# Substitutions in a minibinder against a DUF4911 protein

The target is a DUF4911 domain-containing protein.

Target sequence: MKDKPQTIKATIASGFLDQYIEMLVPALKRKFDVKPGIEGSIFMESGGTDEMLIRFLSNDETAQDIFDFINSKWQFESEPQLIS

Starting binder: MTKKEKLKILKELVLEAYKFLKKNTPISEGIAYFLDNLSDEEDDIIDGADFIKLQLKKIEKKSKEAKKLLNKLLQ

Predicted starting complex, target first:
Amino acid sequence: MKDKPQTIKATIASGFLDQYIEMLVPALKRKFDVKPGIEGSIFMESGGTDEMLIRFLSNDETAQDIFDFINSKWQFESEPQLIS
Amino acid sequence: MTKKEKLKILKELVLEAYKFLKKNTPISEGIAYFLDNLSDEEDDIIDGADFIKLQLKKIEKKSKEAKKLLNKLLQ
């Protein structure tokens, strides 16, 4: 199994991207030894929510473990998605 | 002191600081969910502590900047 680009997409309340970066980046680095990049979507501020993209390099098994960790520990405005 | 006793104390401090932060700064509901349900797992307690420490650092920076401005205006 080879490491490849992985993306998790989540919906968050507008104005809180920095807090999610500050919580998730250290947590993912420590628990999974990945170096995630997290960014917000500029196009989706309508309705008081923003789209957040969490990107990292891992195999698919680790990506699923990361997704399950994120989805079990935090809440989002809609269910997050792991994008292959 | 045992590792478990240290973690219990750390968790209590994190939750006490979180209580202060909730009164003084907006926290995302999704992150509040994590802190409201903070587990006894070492990794979760450390994640919470790191986040809280960073938020307190932001408040300290804002306080220092506000004091600097007030001092200039009161000259």

All structures and changes in binding described here are computed predictions, not measurements.

## The binder's loop and its third and fourth helices

Problem: Binder loop residue P26 rests against target F16, and its backbone hydrogen-bonds to target Q19. How does P26→R compare with the parent, meaning the best design so far?

Solution: The mutant is expected to be a much weaker binder, so the starting design remains the parent. It cannot be placed reliably on the target. Proline's rigid ring may shape the loop to fit F16.

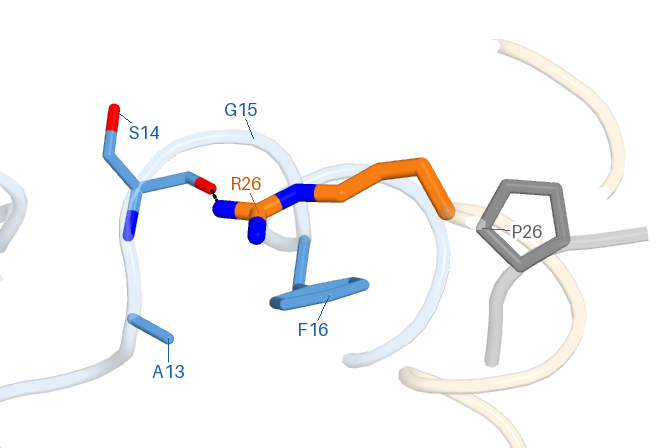
P26→R near target A13, S14, G15 and F16, with the old side chain gray, the new one orange and target residues blue. Dashes in these pictures mark polar contacts in a single prediction; some don't hold up in repeat predictions, and the text doesn't count them.

Problem: In binder helix 3, D47 touches target A27 and forms a salt bridge with target R30. What does D47→E do?

Solution: It is predicted to destabilize the complex, and D47 stays. Glutamate keeps both contacts, but binder Y33 loses its packing against target K73. The extra methylene may shift the fit.

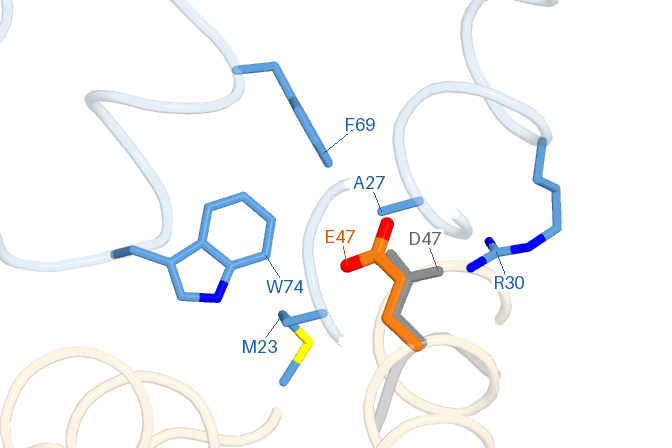
D47→E with target M23, A27, R30, F69 and W74.

Problem: Farther along helix 3, binder K58 makes a salt bridge with target E22. How does K58→Y fare?

Solution: This substitution is expected to reduce affinity and is dropped. Tyrosine finds no lasting target contact, probably because it lacks the positive charge that attracts E22.

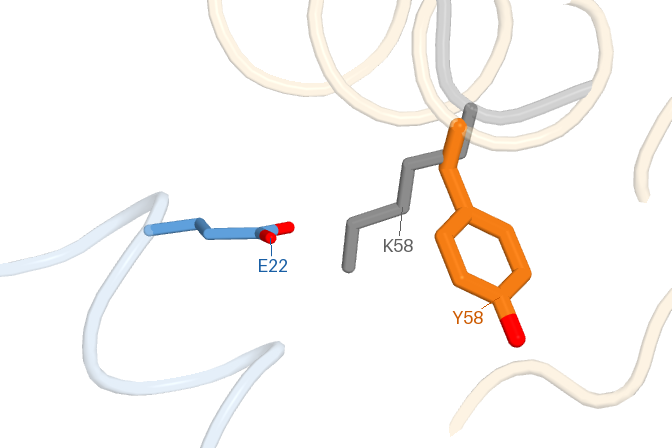
K58→Y beside target E22.

Problem: E65, in binder helix 4, has no steady contact with the target. What follows from E65→K?

Solution: The mutant is far superior by the score and becomes the parent. Lysine has no steady target partner either, so the contacts do not explain the gain.

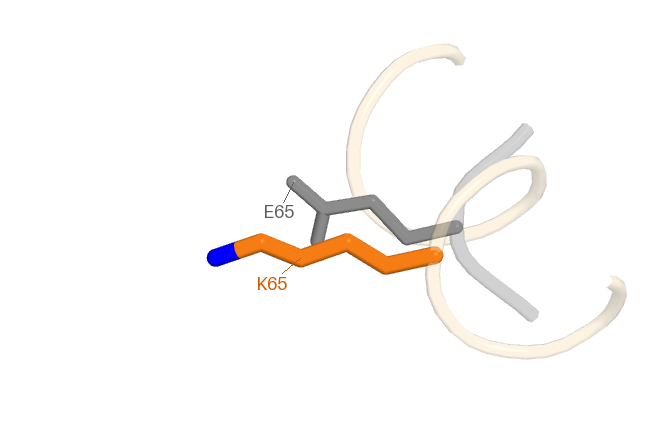
E65→K, with no target residue close enough to show.

## Helix 2 and the surface around target F16, Y20 and M23

Problem: Binder E29, at the start of helix 2, makes no persistent target contact. What is the effect of E29→P?

Solution: It is predicted to stabilize the complex and is carried forward. Proline lies against target A13 and F16. Binder D44 gains packing against target K73, while binder G30 loses its backbone hydrogen bond to target Q75. The small nonpolar ring probably suits both this patch and the first turn of a helix.

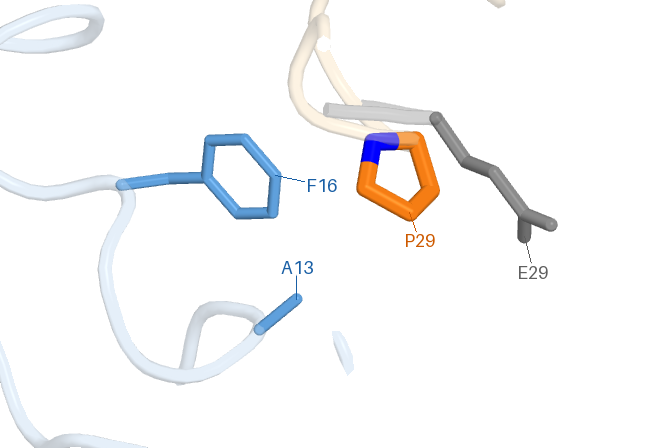
E29→P with target A13 and F16.

Problem: In helix 2, binder I31 nestles among target Q19, Y20 and M23. What happens with I31→F?

Solution: The substitution is predicted to be very harmful, so I31 remains. Phenylalanine keeps those partners and reaches target W74, but the hydrogen bond from binder S28 to target Y20 disappears. The larger ring may crowd Y20.

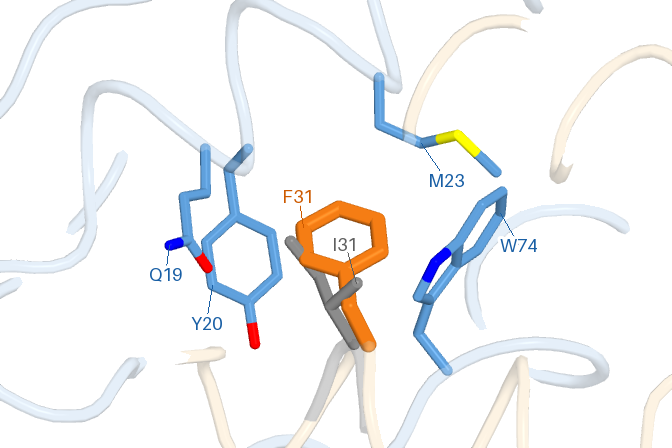
I31→F among target Q19, Y20, M23 and W74.

Problem: Binder G30, also in helix 2, only grazes target Y20, W74 and Q75. How does G30→P compare with the parent?

Solution: It is far inferior by the score and is discarded. Proline contacts target Q75, and binder D43 and D47 gain contacts with target K31. However, binder S28 loses both its packing and its hydrogen bond with target Y20, and binder P29 leaves target A13. Proline's bulk or restricted backbone may displace the start of the helix.

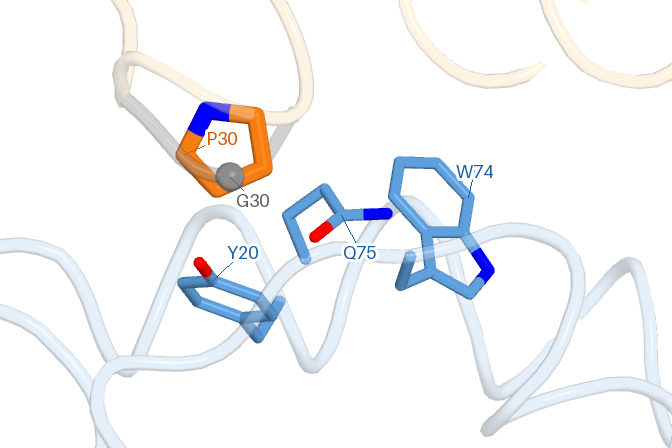
G30→P near target Y20, W74 and Q75.

Problem: From helix 3, binder F51 lies across target Q19, E22 and M23. What does F51→S do?

Solution: A much weaker binder is expected, and F51 stays. Serine reaches only M23. Binder S28 loses its hydrogen bond to target Y20, and binder I31 its packing there. New contacts join the backbone of binder G30 to Y20 and binder Q55 to Q19, but they apparently cannot replace the broad aromatic surface.

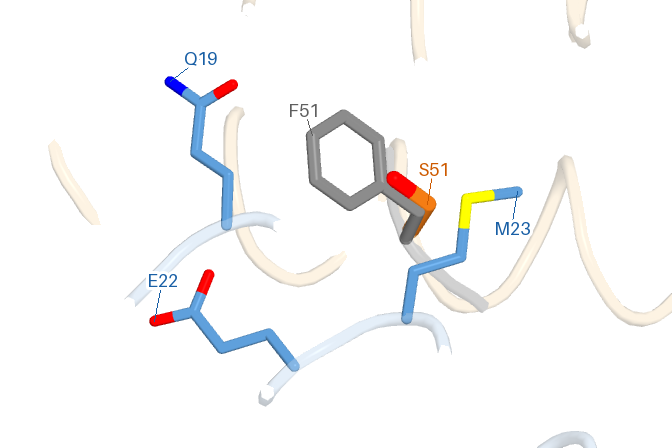
F51→S facing target Q19, E22 and M23.

Problem: Binder I31 still touches target Q19, Y20 and M23. What is predicted for I31→V?

Solution: Valine is expected to reduce affinity and is not kept. It touches only M23. The backbone of binder G30 gains a hydrogen bond to Y20, but binder S28 loses its own, and binder D43 loses a salt bridge to target K31. With phenylalanine also disfavored, the site seems matched to isoleucine's size and shape.

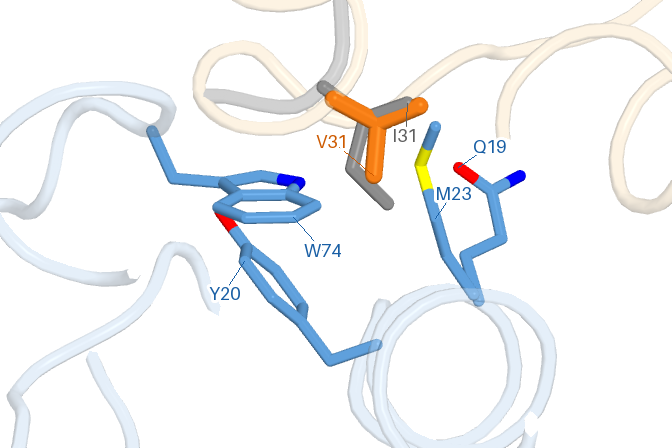
I31→V among target Q19, Y20, M23 and W74.

Problem: Binder P29 sits against target A13 and F16. How does P29→W fare?

Solution: It is predicted to destabilize the complex greatly, so proline remains. No dependable bound arrangement emerges, leaving the new contacts unknown. Tryptophan may be too bulky here, and like the original glutamate it lacks proline's backbone constraint.

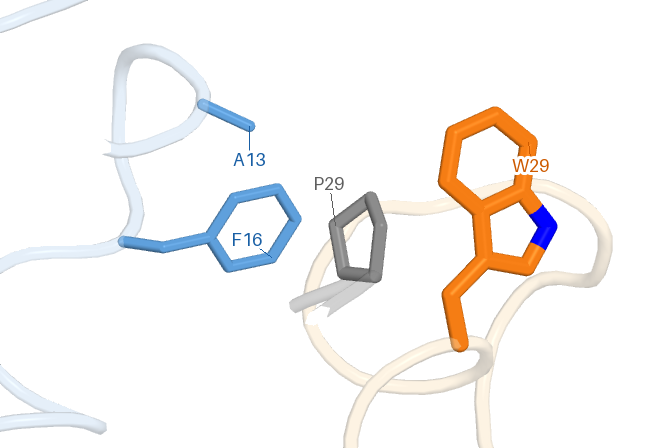
P29→W laid onto the parent's pose, with target A13 and F16.

## Helix 3 and the loop, facing target R30 and Y20

Problem: In helix 3, binder I46 leans on target R30. What comes of I46→L?

Solution: The mutant is expected to be a stronger binder and becomes the parent. Leucine also leans on R30, while binder D43 loses its salt bridge to target K31. These contacts do not account for the gain, though leucine's greater preference for helices may contribute.

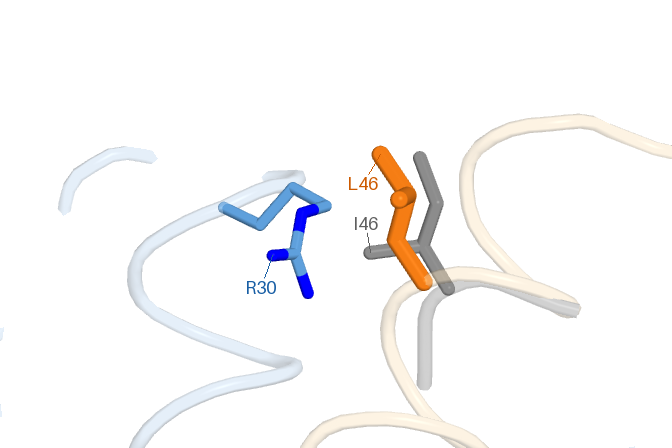
I46→L beside target R30.

Problem: Binder loop residue S28 touches target F16 and Y20, hydrogen-bonding to Y20 and, through its backbone, to target Q19. What does S28→F do?

Solution: It is expected to reduce affinity sharply, and S28 stays. Phenylalanine only rests against Q19. Binder I31 also loses target M23, and binder D44 its packing against target K73. The position probably needs a small polar side chain for the surfaces to sit close.

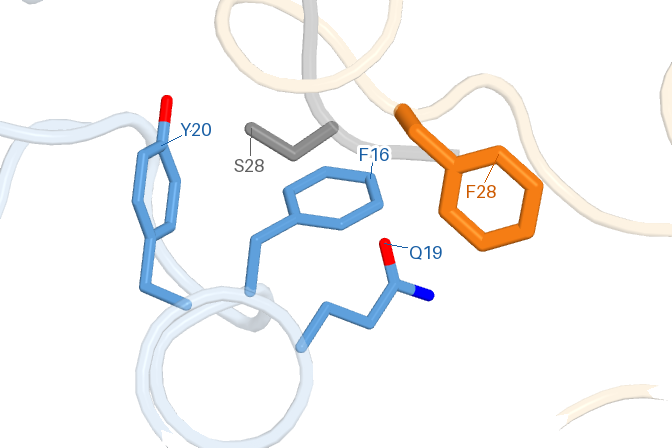
S28→F with target F16, Q19 and Y20.

Problem: Binder D47 contacts target A27 and pairs with the charge of target R30. What is the effect of D47→Q?

Solution: The substitution is predicted to be very harmful and is dropped. Glutamine keeps A27 but loses the salt bridge. Binder D43 and L46 stop packing against R30, and binder F51 against target E22, although D43 regains its bridge to target K31. Given the milder loss with glutamate, negative charge seems to matter most here, perhaps by positioning R30, with length also playing a part.

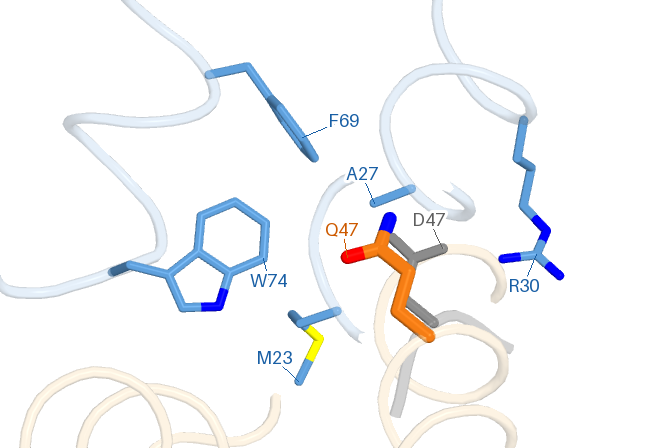
D47→Q with target M23, A27, R30, F69 and W74.

## The flanks at target E22 and K73

Problem: Binder Q55, in helix 3, hydrogen-bonds to target E22. How does Q55→L compare?

Solution: By the score it is far inferior, so Q55 remains. Leucine loses the bond and merely brushes target Q19. A nonpolar side chain is probably a poor neighbor for the carboxylate of E22.

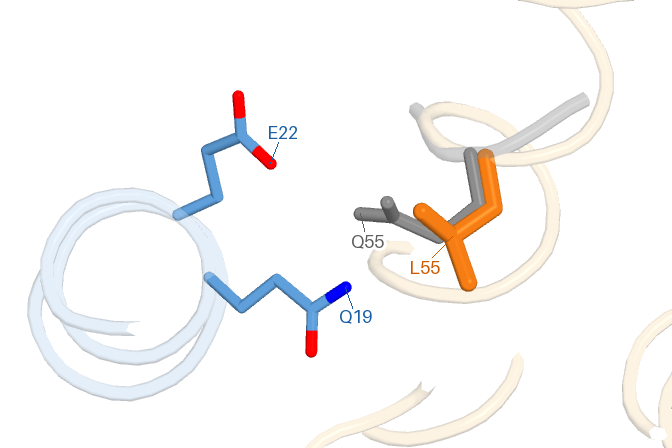
Q55→L near target Q19 and E22.

Problem: Early in helix 3, binder D44 both packs against target K73 and forms a salt bridge with it. What happens with D44→E?

Solution: Glutamate is predicted to destabilize the complex and is not adopted. The salt bridge survives but the packing goes, suggesting that the shorter aspartate holds K73 more snugly.

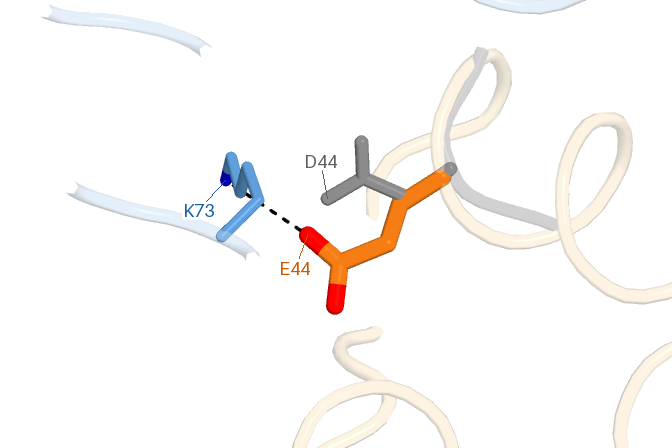
D44→E beside target K73.

Problem: Binder L54, in helix 3, lies against target E22. What does L54→R do?

Solution: It is predicted to be harmless, with about no change, and the parent keeps L54. Arginine lies against E22 without forming a salt bridge. Its aliphatic stem may simply stand in for leucine.

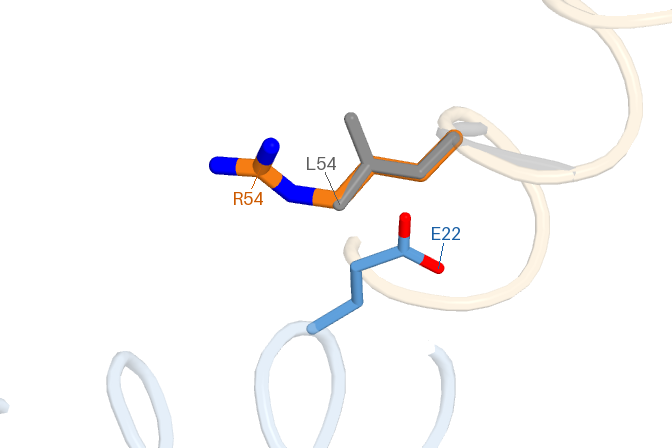
L54→R beside target E22.

Problem: In helix 2, binder Y33 spans target K73, W74 and Q75. How does Y33→D fare?

Solution: The mutant is expected to be a weaker binder, so Y33 stays. Aspartate retains only Q75, and binder D43 stops packing against target R30. Binder D43 and D47 gain salt bridges to target K31 and K73 respectively, and binder D50 meets target P26. These gains apparently do not make up for the lost ring.

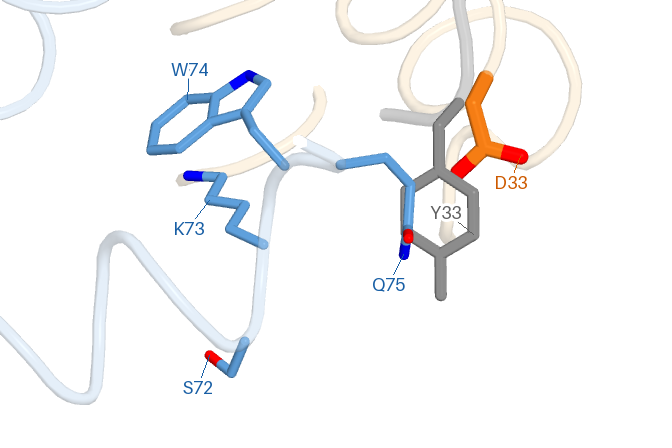
Y33→D with target S72, K73, W74 and Q75.

## The whole interface

The best design carries E29→P, I46→L and E65→K. It is expected to be a much stronger binder than the starting design, and its interface is modelled with confidence.

Final binder: MTKKEKLKILKELVLEAYKFLKKNTPISPGIAYFLDNLSDEEDDILDGADFIKLQLKKIEKKSKKAKKLLNKLLQ

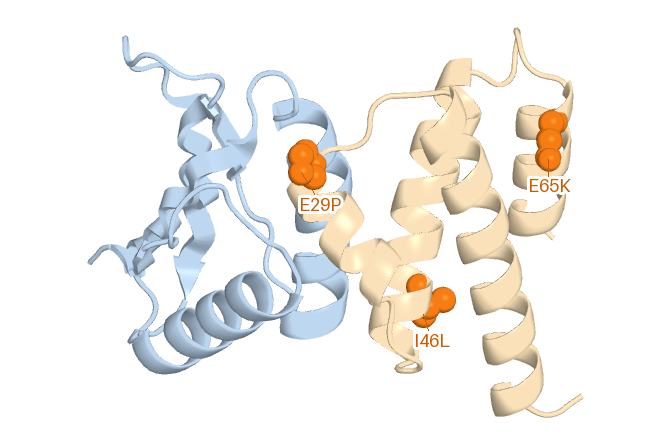
The final complex, with the target pale blue, the binder pale orange and the side chains that differ from the start as orange spheres.

Against target A13, F16, Q19 and Y20, the predictions favor compact binder residues: prolines at 26 and 29, a hydrogen-bonding serine at 28 and glycine at 30. Around target M23, they favor binder I31 over both a larger and a smaller side chain, together with the ring of F51. Binder Y33 and the untested F34 supply aromatic packing against target K73 and W74.

At the charged sites, the predictions favor short acids, with binder D44 facing target K73 and binder D47 facing target R30. Target E22 is best served by a hydrogen-bond donor at binder 55 and a positive charge at 58, while binder 54 accepts leucine or arginine. Binder L46 and K65 are preferred for reasons the contacts do not reveal.

On these predictions, a binder should avoid bulky residues at 26, 28 and 29, proline at 30, small replacements for the rings at 33 and 51, longer acids at 44 and 47, and loss of the charge or polar group at 47, 55 or 58.